# Nanobody substitutions against an HPr-rel-A system PqqD family protein

The starting design was a nanobody whose CDR3 loop lay along a strand of its target, an HPr-rel-A system PqqD family protein from Pseudomonadota. All structures and binding outcomes here were predicted by computation, with nothing measured experimentally.

Target sequence: MHRYRAAPAATLRIEPLDSLTLIYHRTSGITHVVDSPVPELIAALDNQTLTLDEALAALAAAHDLIDPDRAALAARLGELTQAGLVEQV

Starting design: QVQLVETGGGLVQPGGSLRLSCTASGFTGVDDSSNWVRQAPGKGLEWLSSINWDGDRITYADSVKGRFTISRDNAKNTLYLQMNSLQPDDTAVYFCARRVRIGPSLSRLYWGQGTQVTVSS

Predicted complex (target, then binder):
């Protein structure tokens, strides 16, 4: 149904700050602070297009993330799309 | 529009003190935290200290604990960092930053332009 892809890697600057991750979006000039599993999700969507269920499977398999709730992930994809960090294809 | 302006940086001898200020404008609400962060020449960002809006939850990085003191004056919309016992490895650009939650898993971070602190004989 809906497919998702991370914003082009050239448009993102990702920096650690202790336990948090900063994402600077060069296109908008906005800095966001994100927590797990957002950095992992963006990495899974880098240079590829996934459905919600494919993204759930990728996170569960690769990162051993606690209880990846389908509804919670859908909400996070919505927030990231609204912020311009993810694209809905 | 939100603006953060740091002041109070400068050149100081080892063992000296400086007080940094960060005045915010354009904020109409409560932040989740106000923070001091520094970046030494050629290095990454280092978080130093955080304070919540009410001022009753304060944390420090181990590298500055006991030497630096964060405080805020909400009436003046100003954040402070008192830095004592400064050493050459405290030389950096110091930034204030305000973290504001914009979603369950997403915060926006507002930065100042930074103020240079140089500790040298």

Numbering is sequential along each chain, not by an antibody scheme. Binder S107 and L109 made backbone hydrogen bonds to target V33 and T31, respectively, and L109 nestled against target L22, T31 and V33. Binder L106 met target H32, and binder R108 met target I30. Binder S105 reached a target helix at R76 and E79. From the framework, W47 touched target L17, and W111 touched target L22 and T31.

## Trial 1: R99F, L106S, S107H

Binder R99 grazed target L20 and V33, while L106 and S107 held the target strand at H32 and V33. The variant was expected to be a far weaker binder than the start, which remained the working design. It could not be placed reliably on the target. Losing leucine's packing or crowding the strand with histidine may have contributed.

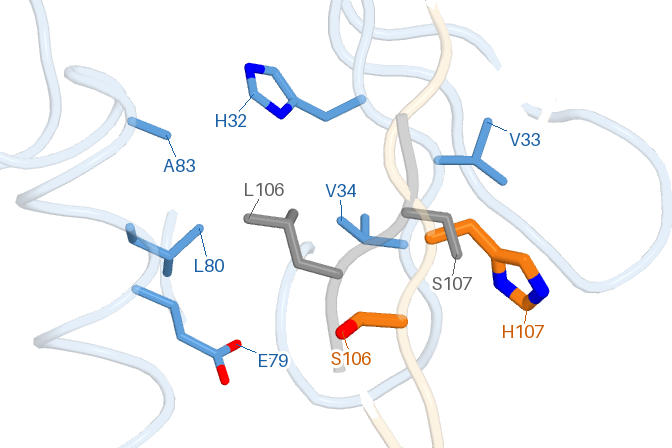
L106S and S107H near target H32, V33 and E79, with old side chains gray, new ones orange and target residues blue. These views use one predicted model apiece and draw its polar contacts as dashes; some don't hold up in repeat predictions, and the text doesn't count them.

## Trial 2: G103D, P104S, L109K

Binder G103 and P104 brushed target E79, and L109 covered target L22, T31 and V33. A much weaker binder was expected, and the start was kept. No dependable binding arrangement emerged. Aspartate near a glutamate and lysine on a largely nonpolar patch were both plausible liabilities.

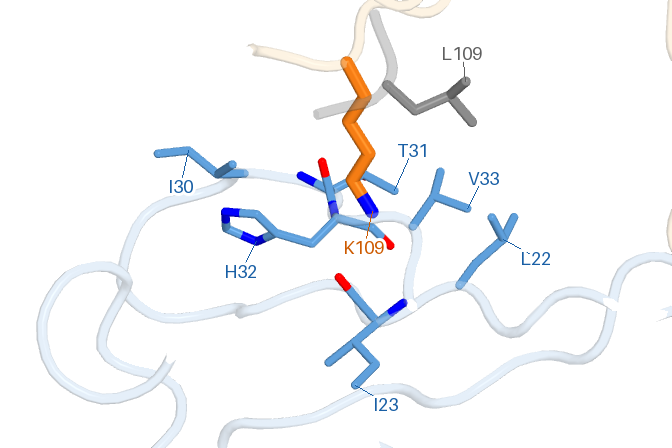
L109K, laid onto the earlier design's pose, near target L22, T31 and V33.

## Trial 3: W53Y, R99I, S105Y

Binder W53, in CDR2, had no consistent contact, and R99 skimmed target L20 and V33. Binder S105 touched target R76 and hydrogen-bonded to E79. This combination was expected to be a stronger binder and became the working design.

I99 packed against target V33, and Y105 spread over target A75, R76 and E79. Binder Y105 and L106 made backbone hydrogen bonds to target E79, while binder W111 left target L22. Added nonpolar packing probably helped, though no substitution was isolated.

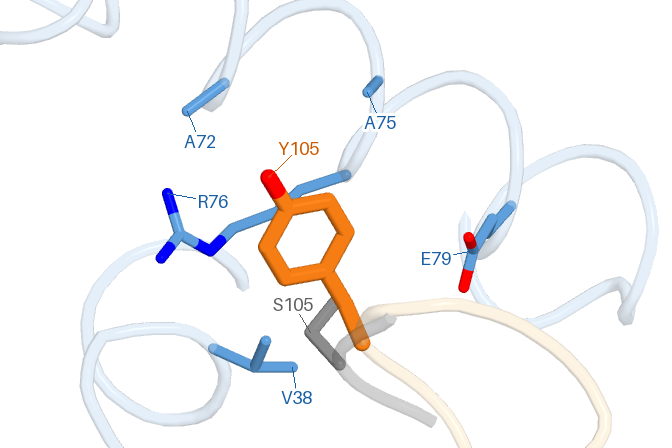
S105Y near target A75, R76 and E79.

## Trial 4: S34D

Binder S34, in CDR1, made no lasting contact with the target. With aspartate there, the design was expected to be a stronger binder, and S34D was carried forward. D34 made no lasting contact either. Binder V37 gained target L17 and binder W111 regained target L22, while binder L109 lost its packing against target T31. The contacts offered no direct explanation.

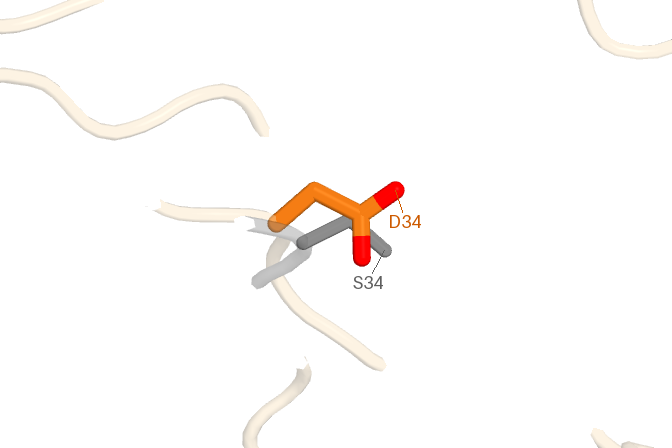
S34D, with no target residue close enough to draw.

## Trial 5: V30T, G103F

Binder V30, in CDR1, had no regular target partner, and G103 only brushed target E79. The pair gave what was expected to be a stronger binder, and both entered the working design.

T30 remained unengaged, but F103 lay against target E79 and Q82, suggesting that its ring usefully covered the carbon stems of these polar side chains. Binder Y105 traded its contacts with target A75 and E79 for packing against D35 and S36, plus a backbone hydrogen bond with D35.

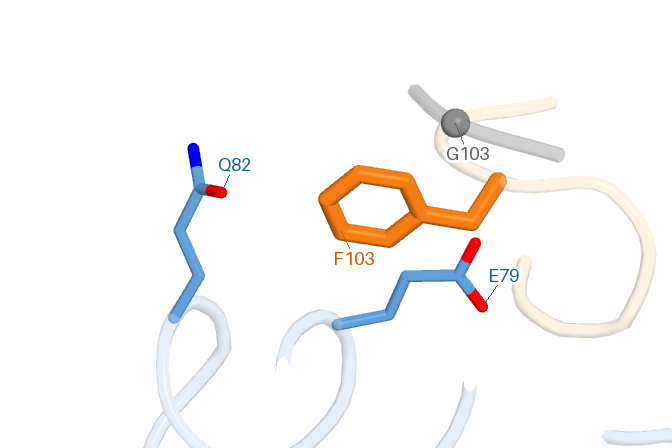
G103F beside target E79 and Q82.

## Trial 6: F103W, Y105L, R108L

Binder F103 covered target E79 and Q82, Y105 lay against target D35, S36, P37 and R76, and R108 touched target I30. The result was expected to be a far weaker binder and was set aside.

W103 kept the same partners. L105 exchanged target S36 and P37 for V38, L108 shifted to target H32, and binder L106 gained target V34. The new contacts apparently did not compensate for the old.

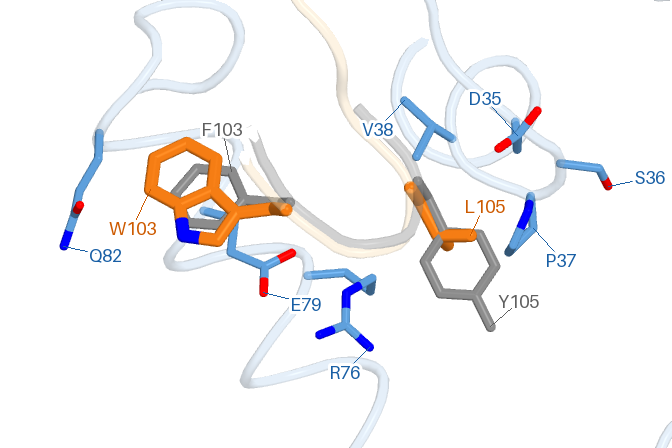
Y105L and F103W near target D35, V38, R76, E79 and Q82.

## Trial 7: G29S, D32N, Y105S

Binder G29 and D32, in CDR1, lacked stable contacts, while Y105 spanned the target's D35–P37 loop and R76. Compared with the working design, this was expected to be a much weaker binder.

The CDR1 replacements gained no partners. S105 kept the backbone bond with target D35 and hydrogen-bonded to R76 and E79, but the ring's packing disappeared, and binder L109 lost target V33. Polar bonds may have been poor compensation, since water can also supply them.

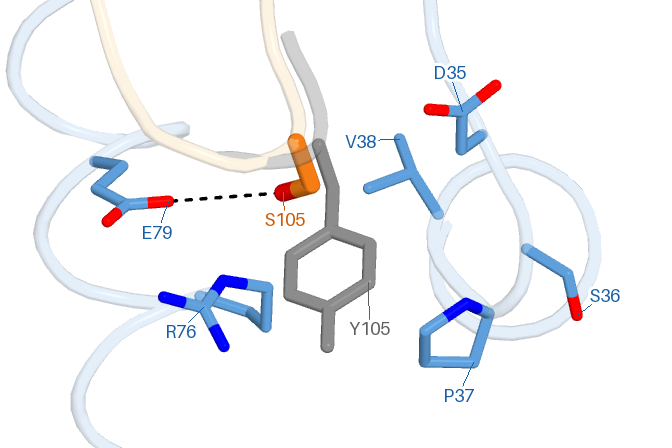
Y105S near target D35, R76 and E79.

## Trial 8: Y105F, S107G

Binder Y105 and S107 paired backbone to backbone with target D35 and V33, respectively. A weaker binder was expected, so the working design stood.

Both bonds survived, and binder R101 gained a salt bridge with target D35. However, F105 did not pack against that aspartate, and binder F103 lost target Q82. Either the missing hydroxyl or glycine's flexibility could have been costly.

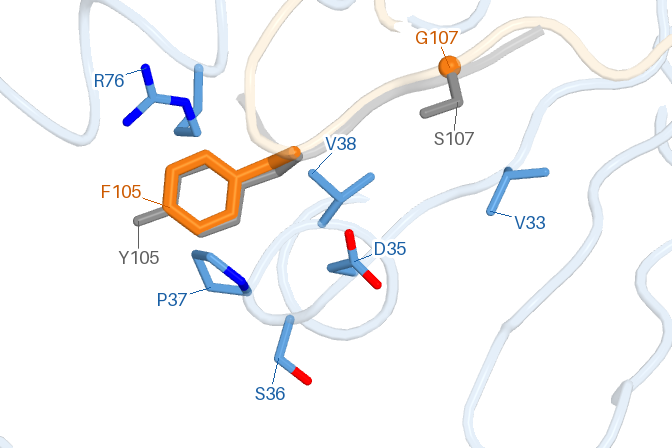
Y105F and S107G near target V33, D35, P37 and R76.

## Trial 9: R108F

Binder R108 rested against target I30. This substitution alone was expected to make a far weaker binder and was dropped. F108 touched both target I30 and H32, while binder Y105 lost target S36. Arginine's charge or flexibility may have mattered, but the contacts did not explain so large a decline.

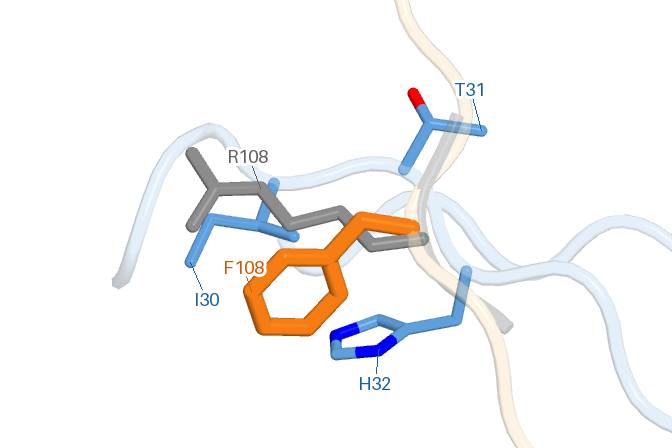
R108F beside target I30, T31 and H32.

## Trial 10: P104G, Y105A, R108S

Binder P104 lightly touched target D35, R76 and E79, Y105 held the target loop, and R108 met target I30. Shrinking all three was expected to yield a much weaker binder than the working design. Its placement was uncertain, perhaps because packing surface and proline's rigidity were removed together.

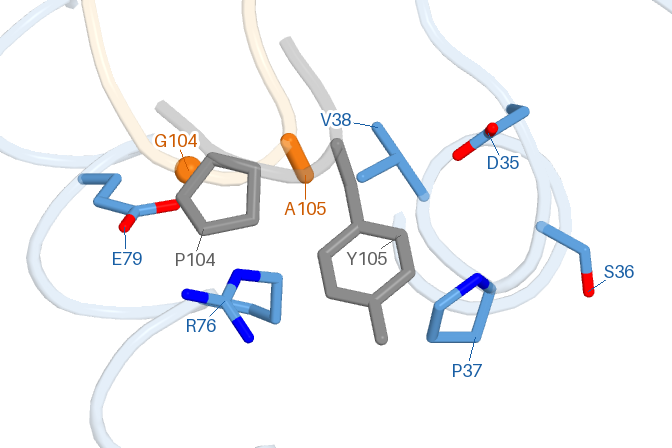
Y105A and P104G near target D35, P37, R76 and E79.

## Trial 11: F103G, Y105S

Binder F103 lay on target E79 and Q82, and Y105 bridged the target's loop and helix. With both starting residues restored, the variant was expected to be a far weaker binder than the working design. G103 scarcely reached target E79, and S105 hydrogen-bonded to that glutamate instead of holding the loop. This suggested that the rings, as a pair, supplied important packing.

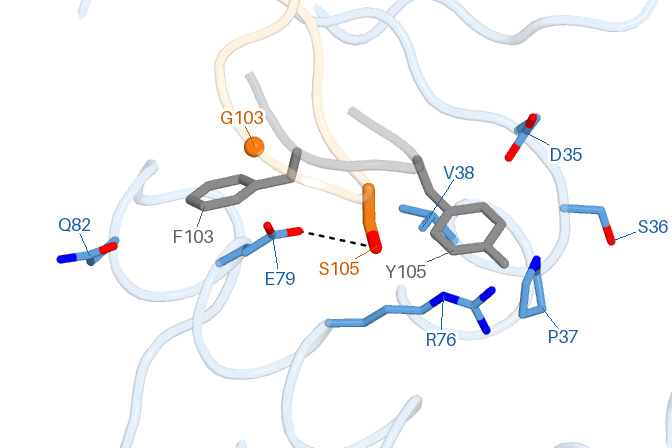
Y105S and F103G near target D35, R76, E79 and Q82.

## Trial 12: F103H, S107F

Binder F103 contacted target E79 and Q82, while S107 paired with target V33. The expectation was a much weaker binder, and neither substitution was kept. No trustworthy complex was predicted. A ring at 107 may have obstructed strand pairing, although histidine's polarity at 103 could also have mattered.

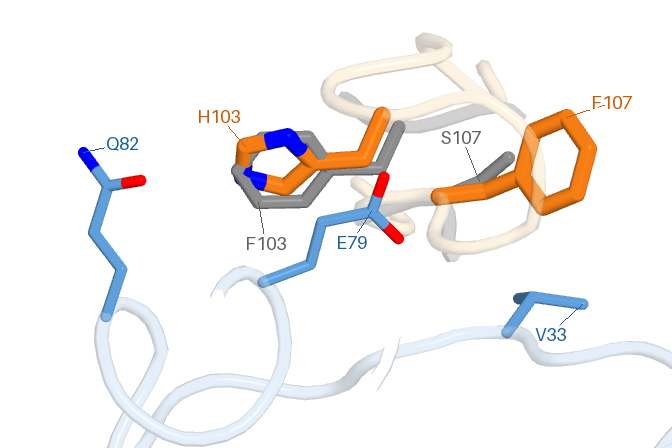
S107F and F103H near target V33, E79 and Q82.

## Trial 13: I99E, Y105S

Binder I99 sat against target V33, and Y105 against the target loop and R76. This variant was expected to be a far weaker binder than the working design.

E99 still touched target V33, possibly an unfavorable setting for a charge. S105 contacted target R76 and E79 but released the loop, and binder L106 gained target V34. Either substitution could have contributed.

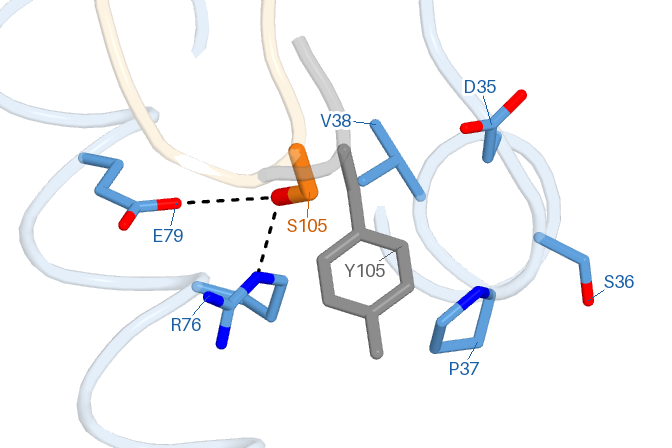
Y105S beside target D35, P37, R76 and E79.

## Trial 14: P104N, S107Y

Binder P104 skimmed target D35, R76 and E79, and S107 bonded to the backbone of target V33. A much weaker binder was expected, leaving the working design unchanged. The binding position was unresolved, as with histidine and phenylalanine at 107. Crowding would fit all three cases, though each included other substitutions.

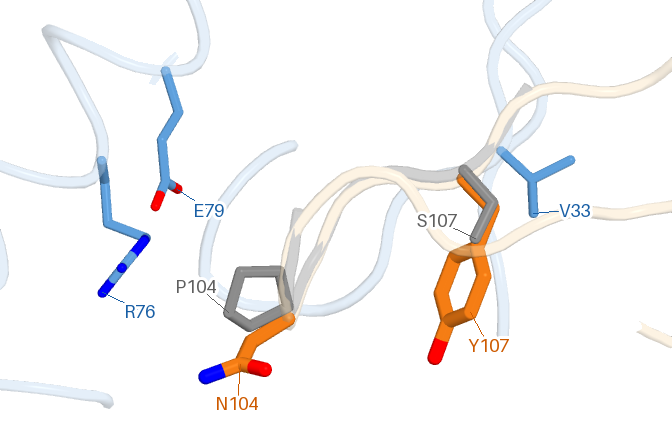
S107Y and P104N near target V33, R76 and E79.

## Trial 15: L109H

In the working design, L109 packed against target T31 and V33 and shared a backbone bond with T31. Histidine was expected to make a far weaker binder and was not retained. No reliable placement was found. As with lysine earlier, a polar side chain probably suited this patch poorly, and here the substitution stood alone.

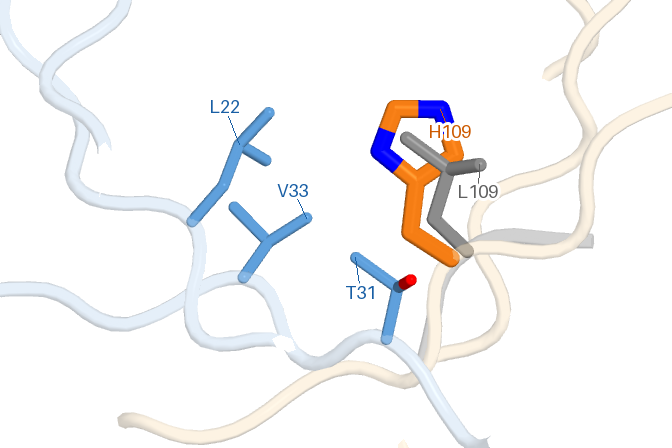
L109H near target L22, T31 and V33.

## Trial 16: F103L, Y105S

Binder F103 covered target E79 and Q82, and Y105 engaged the target loop and R76. The variant was expected to be a weaker binder than the working design.

L103 kept both partners, S105 hydrogen-bonded to target E79, and binder P104 packed against that glutamate. Losing the loop contacts probably hurt. The decline was smaller than in other Y105S variants, for reasons the contacts left unclear.

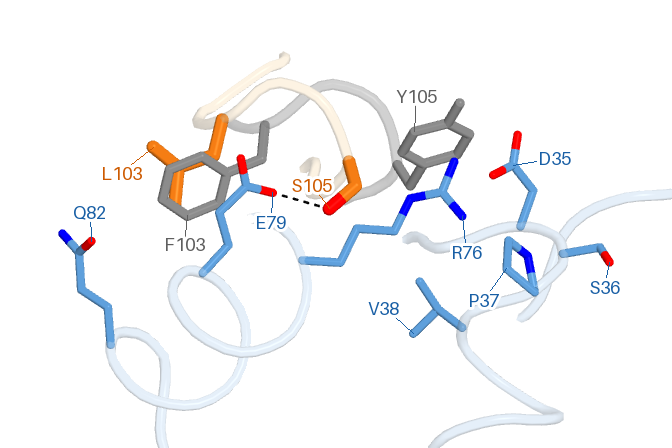
Y105S and F103L near target D35, R76, E79 and Q82.

## The final design and what the target wants

The best design came from trial 5 and carried V30T, S34D, W53Y, R99I, G103F and S105Y. It was expected to be a far stronger binder than the start, and its interface was predicted with confidence.

Final design: QVQLVETGGGLVQPGGSLRLSCTASGFTGTDDSDNWVRQAPGKGLEWLSSINYDGDRITYADSVKGRFTISRDNAKNTLYLQMNSLQPDDTAVYFCARIVRIFPYLSRLYWGQGTQVTVSS

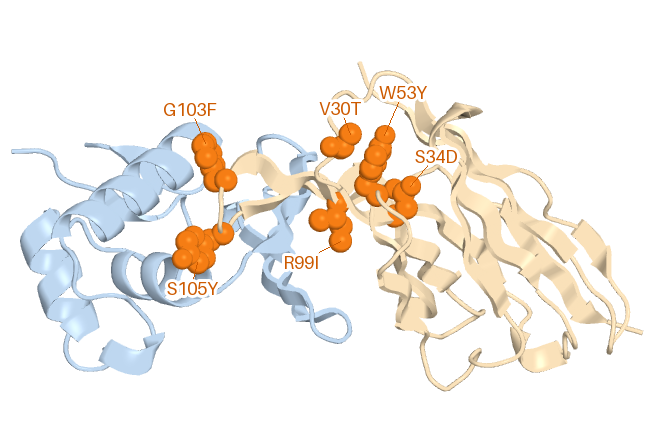
The final complex, with the target pale blue, the binder pale orange and side chains that differ from the start as orange spheres.

The predictions favored a CDR3 whose positions 105, 107 and 109 paired with the backbone of target D35, V33 and T31. They favored tyrosine at 105 between the target's loop and helix, phenylalanine at 103 over target E79 and Q82, and nonpolar I99 and L109 against target V33. Binder L106 on target H32, R108 on target I30, and W47 on target L17 and D18 completed the interface, while binder D34 seemed to help indirectly.

The predictions most directly disfavored histidine at binder position 109 and phenylalanine at 108. Combined substitutions also argued for keeping serine at 107, avoiding charge at 99 and 109, and not trading the tyrosine at 105 for a smaller side chain.